Biochemist: The target is a DinB-like domain-containing protein from Balneolaceae, possibly just one domain of it. Its sequence is: MKNSDYTYDYLLEAFTQAKETADHLVQNTADDVFLRKPAEDKWSMGEILNHLTQAGNEYLPQIKKGLNKPDEDLPKGSDPFTPNFLFRWFIGQVSPENRRKLPTVAAFEPVEGKAMNKKDVLDGFLKLQDEIIHILKKAKLEQLDLDHIKTRNPIVKFVPMSLTSCFAIQEAHQRRHFEQMRELKERFGA

The binder is a nanobody, starting as: QVQLQESGGGLVQAGGSLRLSCAASGTTSNIIFMGWYRQAPGKERELVAGIFSPGGTYYADSVKSRFTISRDNAKNTVYLQMNSLKPEDTAVYYCAALDPDNLLSLYWGQGTQVTVSS

A model of the two together, with the target as the first chain:
Amino acid sequence: MKNSDYTYDYLLEAFTQAKETADHLVQNTADDVFLRKPAEDKWSMGEILNHLTQAGNEYLPQIKKGLNKPDEDLPKGSDPFTPNFLFRWFIGQVSPENRRKLPTVAAFEPVEGKAMNKKDVLDGFLKLQDEIIHILKKAKLEQLDLDHIKTRNPIVKFVPMSLTSCFAIQEAHQRRHFEQMRELKERFGA
Amino acid sequence: QVQLQESGGGLVQAGGSLRLSCAASGTTSNIIFMGWYRQAPGKERELVAGIFSPGGTYYADSVKSRFTISRDNAKNTVYLQMNSLKPEDTAVYYCAALDPDNLLSLYWGQGTQVTVSS
């Protein structure tokens, strides 16, 4: 992420683009390449996409919990939105810009990964994106102030976070892992 | 993959002190959160203390002022200084770490037993 301000239009485009990127990567990658792990302790492309889906599905209930209030109790405001300092830093850490590239061949010990149905993995991811997009469209229509609707991080469970931060973490994390998937596809030659 | 190695647990009398250490290794140059969790028998695992790499810290109310978390970012090592220990601090203490490549779950150590006798 190149700036710390978020708009509804940016977030909607980010998740729409995530659908297109995942579809392109899956459709243009041979099954064996999609499932191949670069090492025993490293994810295949399929495992990465499944991880993104699982991560989004951990955040989604927390997003819904933050929104589960009467409309008159939900803060209203226009974009742009800005995460607080801790979460601006957190977003930066999960972004593509803070990603170590795959090592050269010296670190590769490719193994076959566990079997996965490519269509099912893609469909699960696309369903997650559609649900996020639906929530964002409704929040935009209702003029919700995403900075002031709070929930909790589903993993560390100790600091309230804004819905802005929830969406921003997901979109940045997805872009980070799409770069990882592209590197695997290129290195395995599909 | 992150591997976590805890040390420093043991048996101590109430009022005593212990210092736990947890070293992270593997592909770990960018661990963004490290923390100590504990689990007493029959209880859920709970966050005791945590630290983000820019320096933000958290302490459970039950250990506030008695426990101190610190981190050596160069060594990817977190420490928990536990003072004025009470029998209710008895638990298995787990080190945990979050890296930006896996937002789904924390990496966990194997745990170290802390037993505080009265």
């Amino acid at each position: 992420m190149k700036n710390s301000d978020y708009t509804y239009d940016y977030l909607l485009e980010a998740f729409t683009q995530a659908k297109e990127t995942a579809d392109h990567l899956v459709q243009n990658t041979a099954d064996d390449v999609f499932l191949r792990k670069p090492a025993e302790d490293k994810w295949s492309m399929g495992e990465i996409l499944n991880h993104l889906t699982q991560a989004g599905n951990e955040y989604l209930p927390q997003i819904k919990k933050g929104l589960n209030k009467p409309d008159e109790d939900l803060p209203k405001g226009s974009d742009p939105f800005t995460p607080n300092f801790l979460f601006r830093w957190f977003i930066g850490q999960v972004s593509p810009e803070n990603r170590r590239k795959l090592p050269t061949v010296a670190a590769f010990e490719p193994v076959e990964g566990k079997a996965m149905n490519k269509k099912d993995v893609l469909d699960g991811f696309l369903k997650l994106q559609d649900e996020i997009i639906h929530i964002l469209k409704k929040a935009k229509l209702e003029q919700l102030d995403l900075d002031h609707i709070k929930t909790r991080n589903p993993i560390v469970k100790f600091v309230p976070m804004s819905l802005t931060s929830c969406f921003a973490i997901q979109e940045a994390h997805q872009r980070r892992h799409f770069e990882q998937m592209r590197e695997l596809k290129e290195r395995f030659g599909a | 993959q992150v591997q976590l190695q805890e040390s420093g647990g043991g048996l101590v009398q109430a009022g005593g002190s212990l210092r736990l250490s947890c070293a992270a290794s593997g592909t770990t140059s960018n661990i963004i959160f490290m923390g100590w969790y504990r689990q007493a028998p029959g209880k859920e695992r709970e966050l005791v203390a945590g630290i983000f790499s820019p320096g933000g810290t958290y302490y459970a109310d039950s250990v506030k002022s008695r426990f101190t978390i610190s981190r050596d970012n160069a060594k990817n090592t977190v420490y928990l200084q536990m003072n004025s220990l009470k029998p209710e601090d008895t638990a298995v203490y787990y080190c945990a770490a979050l890296d930006p490549d896996n937002l789904l779950s924390l990496y966990w150590g194997q745990g170290t037993q802390v037993t505080v006798s009265s």

Where does it sit?

Structural biologist: Numbering each chain sequentially, CDR1 and CDR2 cover a hydrophobic patch around target L86, W89, F90, V156 and F158. CDR3 reaches a more polar helical surface with target H51, H173, R176 and H177. The structures are modelled, and every binding effect is a prediction drawn from them.

Biochemist: Taking the starting design as the reference, what do F52Q and N102S do to binding?

Structural biologist: Predicted binding falls sharply, with no reliable pose. In CDR2, F52 lay against target L86, W89 and F90, while N102 in CDR3 touched target W43 and H51. Glutamine probably suits that greasy patch poorly, but the changes can't be separated.

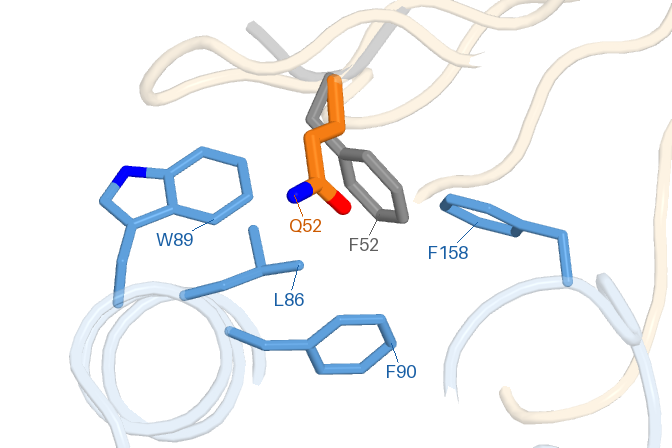
F52Q near target L86, W89 and F90, with the old side chain gray, the new one orange and target residues blue. Each close-up shows one of several predicted models, with close polar atoms joined by dashes; the discussion ignores those that don't recur across predictions.

Biochemist: Are P54H, L98D and P100V likely to be harmful?

Structural biologist: Yes, very, and the model cannot place this variant. The original residues touched target W89, F90, and V94 with R176, respectively. A charge beside target F90 or the loss of two loop-stiffening prolines could be responsible.

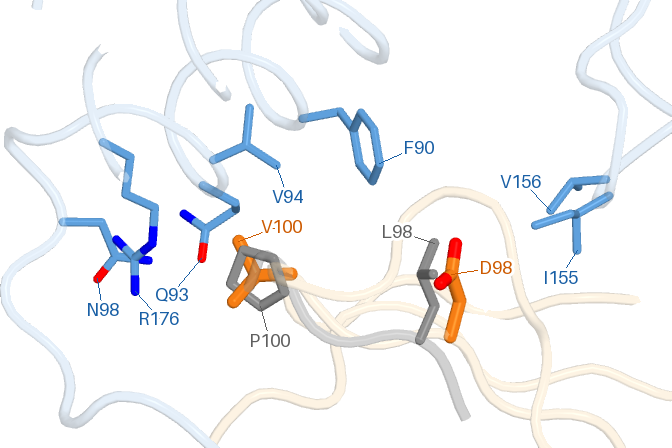
P100V and L98D near target F90, V94 and R176.

Biochemist: Would T28G be preferred over the reference?

Structural biologist: Yes, it is predicted to bind better and becomes the reference. Neither residue at this CDR1 position holds a steady target contact, so the contacts don't explain the gain.

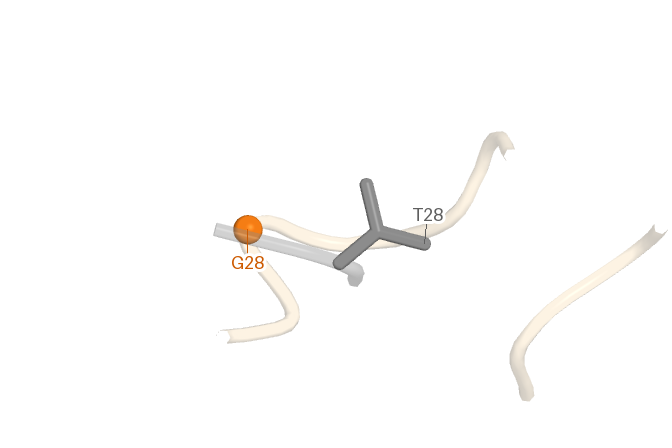
The T28G change in close-up.

Biochemist: Does L104V push affinity up or down?

Structural biologist: Up, by a large predicted margin, so it is kept. Valine retains leucine's contacts with target H51, Q54 and A55, and neighboring binder L103 gains a backbone hydrogen bond to target H51. The shorter side chain may let CDR3 settle closer.

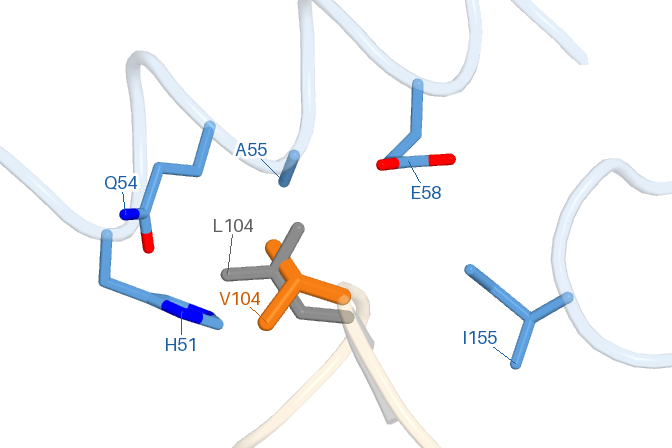
L104V near target H51, Q54 and A55.

Biochemist: Is binding lost with G28L and F52A?

Structural biologist: Yes, predicted binding declines steeply. G28 grazed target R100, and leucine makes no steady contact. F52 reached target L86, W89, F90 and V159, whereas alanine keeps only L86. That lost packing is the likelier cause.

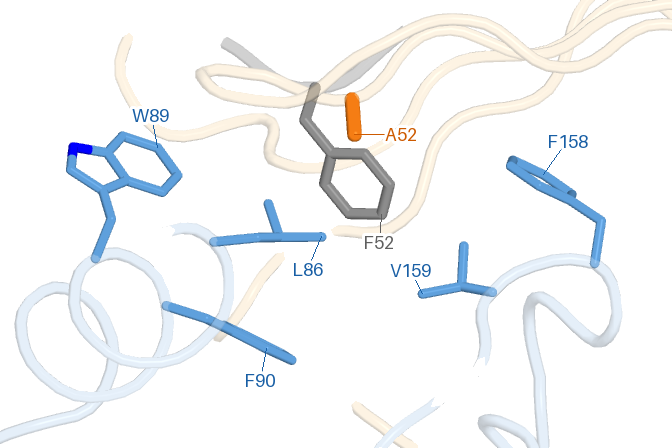
F52A near target L86, W89, F90 and V159.

Biochemist: If the reference acquires Y58W, which way does binding move?

Structural biologist: Probably nowhere; the prediction is about level, so tyrosine stays. Either ring at this CDR2 position rests on target F158, and the larger one finds no new partner.

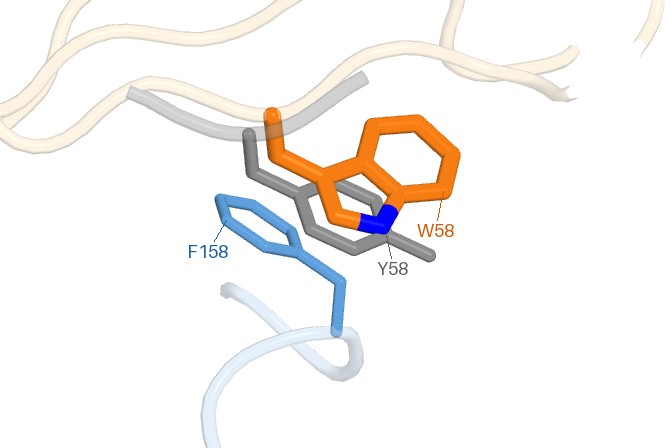
Y58W beside target F158.

Biochemist: What is the impact of T27D with I32Q?

Structural biologist: A large predicted loss, with no dependable pose. In CDR1, T27 hydrogen-bonded to target K42 and, through the backbone, R100. I32 lay on target W89, F90 and Q93, where a polar amide may fit poorly.

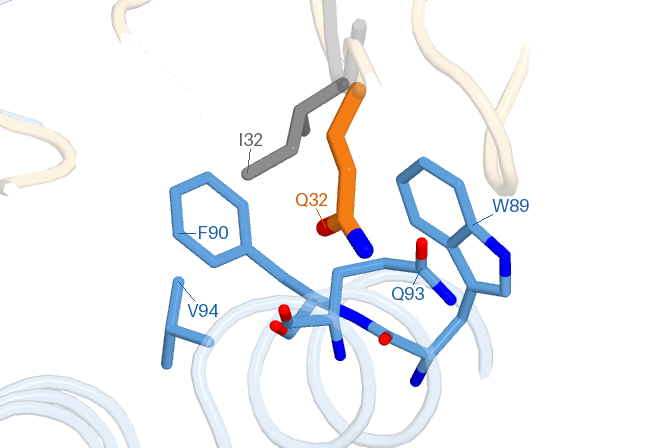
I32Q near target W89, F90 and Q93.

Biochemist: Would F33L and L103F do harm?

Structural biologist: Yes, considerable harm is predicted, and the pose becomes uncertain. F33 met target V156 and F158, while L103 nestled among target F90, V94 and H173. Either removing the first ring or crowding in the second could explain it.

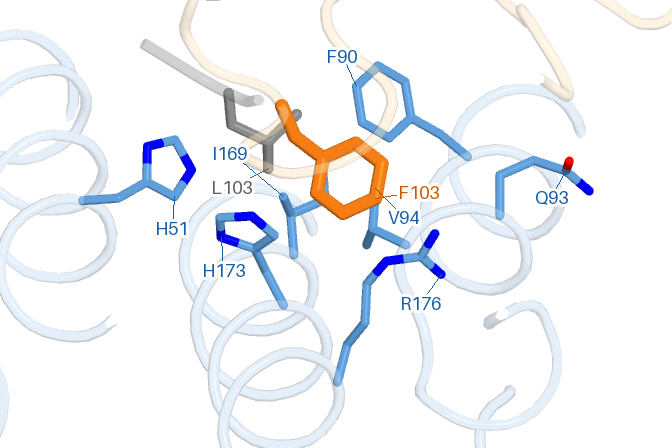
L103F near target H51, F90, V94 and H173.

Biochemist: Would a variant with F52W, P100V and L103A beat the reference?

Structural biologist: No, the reference is predicted to bind far better, and the variant has no convincing pose. Tryptophan adds bulk by target L86 and F90, valine replaces the proline against target V94 and R176, and alanine probably leaves a gap by target H173. None can be singled out.

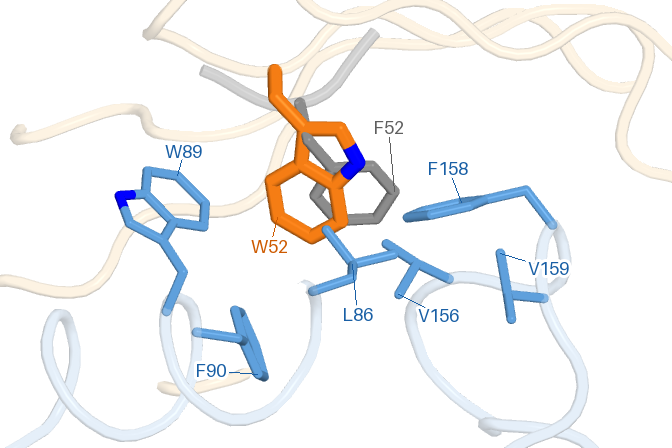
F52W near target L86, W89, F90 and V159.

Biochemist: Up or down for G50A, P54M and L98R?

Structural biologist: Far down, in the prediction. Position 50 loses a glancing contact with target F158, and M54 still touches target W89. Arginine at 98 leaves target F90 for I155, and binder F52 also loses F90. A charge there may disturb the hydrophobic packing.

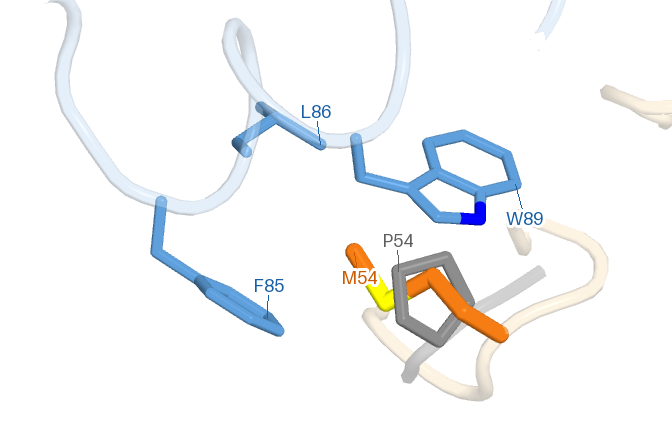
P54M near target F85, L86 and W89.

Biochemist: Do F52V, Y58M and L106G cost binding?

Structural biologist: Yes, the predicted drop is large. V52 keeps only target W89, M58 gives up target F158, and G106 in CDR3 loses target I155. Binder L103's hydrogen bond to target H51 also goes. The smaller side chains seem to leave too much uncovered.

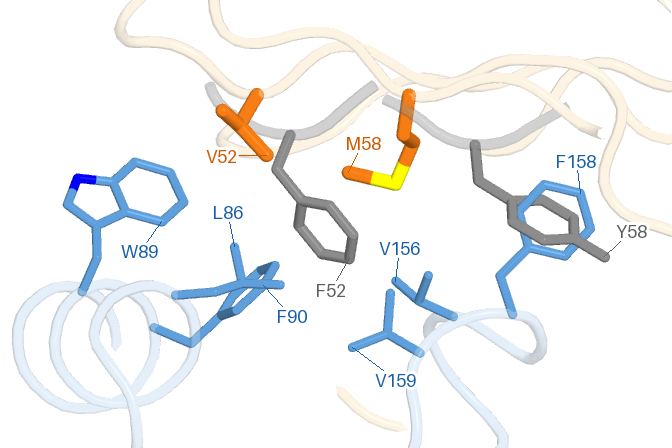
F52V and Y58M near target W89, V156 and F158.

Biochemist: Suppose the reference takes I32R alone. Where does binding go?

Structural biologist: Steeply downward, the model suggests, with no trustworthy pose. Isoleucine's spot against target W89, F90 and Q93 apparently needs a compact nonpolar group, which also fits the earlier glutamine trial.

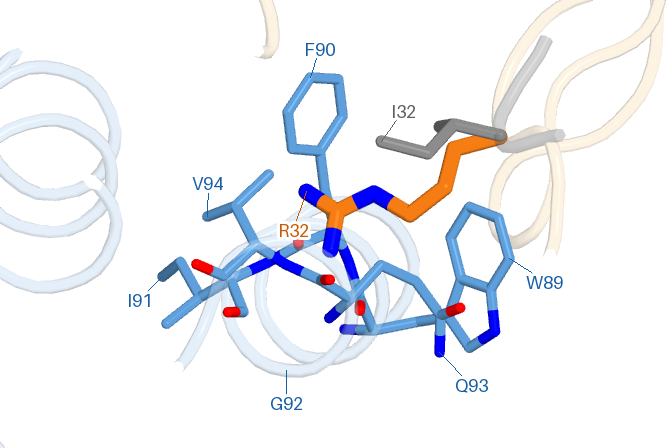
I32R near target W89, F90 and Q93.

Biochemist: How does F33H affect binding strength?

Structural biologist: Predicted strength decreases greatly. Histidine still touches target V156 and F158, but contacts shift elsewhere: binder P100 loses target R176, and binder N102 loses target W43. A smaller, more polar ring may seat the nanobody less well.

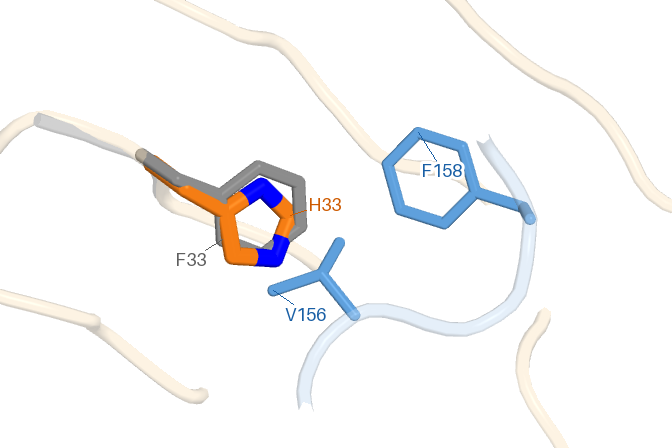
F33H beside target V156 and F158.

Biochemist: Is L103M likely to hurt?

Structural biologist: Yes, it is predicted to bind worse. Methionine keeps the backbone bond to target H51 and the packing on target F90, V94 and H173, and binder Y37 even gains a hydrogen bond to target V156's backbone. The contacts don't explain the loss, though a flexible, unbranched chain may cost more to immobilize.

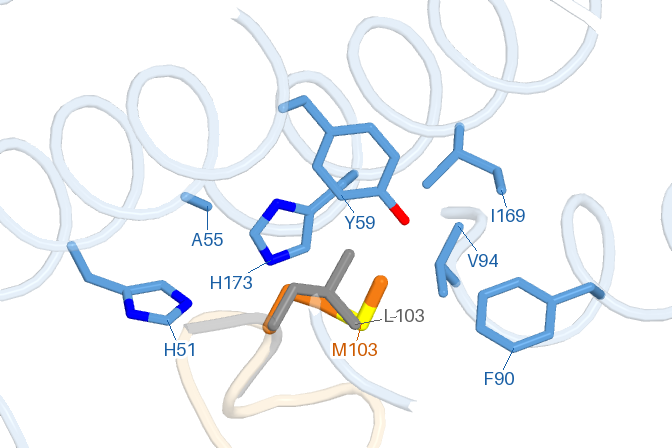
L103M near target H51, F90, V94 and H173.

Biochemist: Would N30H with F52S be preferred?

Structural biologist: No, the reference is far ahead in predicted binding, and no clear pose emerges. N30 in CDR1 only skimmed target Q93, N98 and R100, so I suspect the swap of F52's well-packed ring for a small polar group.

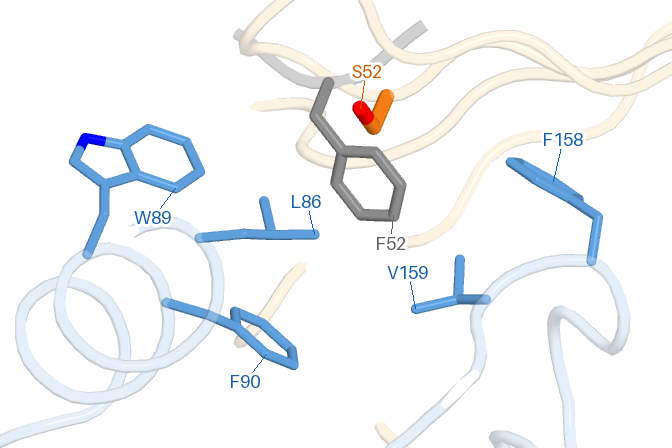
F52S near target L86, W89, F90 and V159.

Biochemist: Which way do S29T and F33Y push affinity?

Structural biologist: Up, by prediction, and both enter the reference. S29 only brushed target R100, whereas threonine packs against it and forms a hydrogen bond. Tyrosine preserves the six-membered ring against target V156 and F158. The new bond may help, but neither change is isolated.

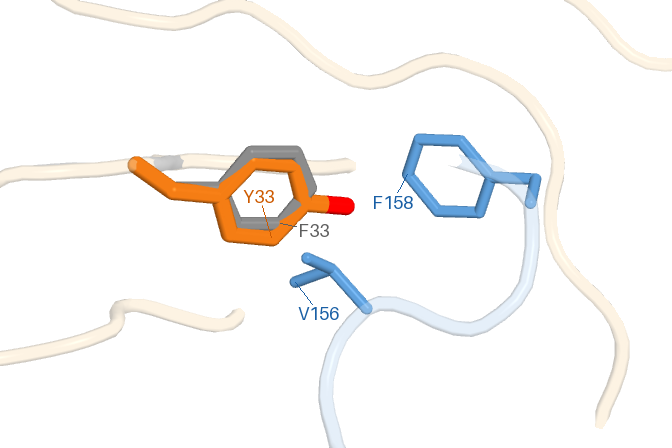
F33Y beside target V156 and F158.

Biochemist: Is binding lost with S53G, G56V and L103I?

Structural biologist: No, a gain is predicted, and all three are kept. In CDR2, G53 loosens contact with target W89, while V56 adds packing on target L86. I103 retains target H173 and picks up A55, but gives up F90, V94 and the H51 bond. Binder P54 also reaches target F85, and binder D101 reaches target R100. The new packing may outweigh the losses, though the credit belongs to the set.

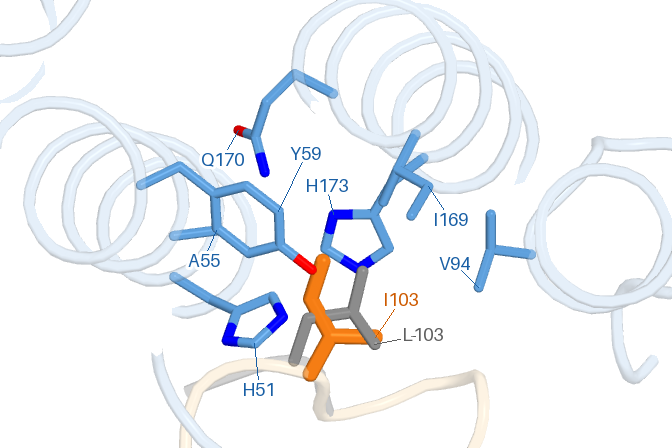
L103I near target H51, A55, V94 and H173.

Biochemist: If the reference acquires I31L and G53P, where does binding move?

Structural biologist: Predicted binding stays about flat, so neither is kept. Position 31 grazes target W89 either way. Proline packs against that tryptophan, but binder I32 loses target Q93 and binder D101 loses its packing on target R100, perhaps cancelling the gain.

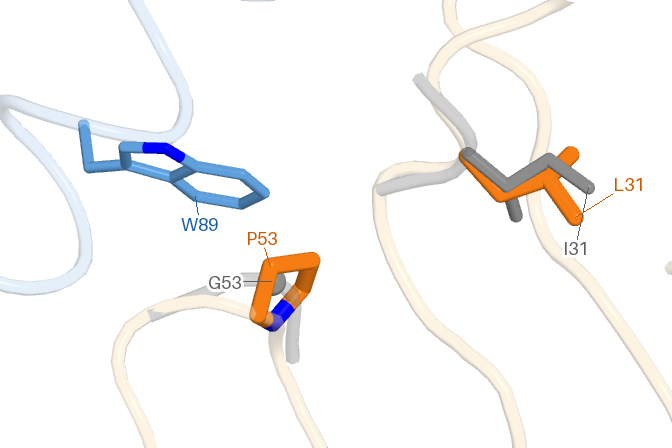
G53P and I31L beside target W89.

Biochemist: Which design is best overall?

Structural biologist: The one carrying T28G, S29T, F33Y, S53G, G56V, L103I and L104V. It has a confidently modelled interface and is predicted to bind far better than the start: QVQLQESGGGLVQAGGSLRLSCAASGTGTNIIYMGWYRQAPGKERELVAGIFGPGVTYYADSVKSRFTISRDNAKNTVYLQMNSLKPEDTAVYYCAALDPDNIVSLYWGQGTQVTVSS

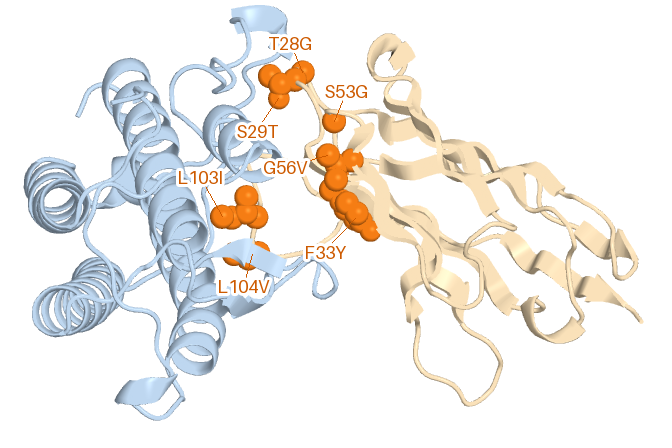
The final complex, with the target pale blue, the binder pale orange and side chains that differ from the start as orange spheres.

Biochemist: What does this target want from a binder?

Structural biologist: The predictions favor nonpolar cover for target L86, W89 and F90, supplied by binder I32, F52, P54, V56 and L98. Against target V156 and F158 they favor phenylalanine or tyrosine at binder 33, and tyrosine or tryptophan serves at binder 58. Branched aliphatic side chains suit binder 103 and 104, with valine clearly preferred to leucine at 104, and glycine beats threonine at 28.

Polar groups complete the modelled interface. Binder T27 and T29 hydrogen-bond to target R100, binder D99 and D101 form salt bridges with it, and D101 also pairs with target R176. The aspartates were never varied, so their importance is inferred.

The predictions argue against arginine at binder 32, histidine at 33 and methionine at 103. Replacing binder F52 or putting a charge at 98 also looks risky, although those changes always came with others.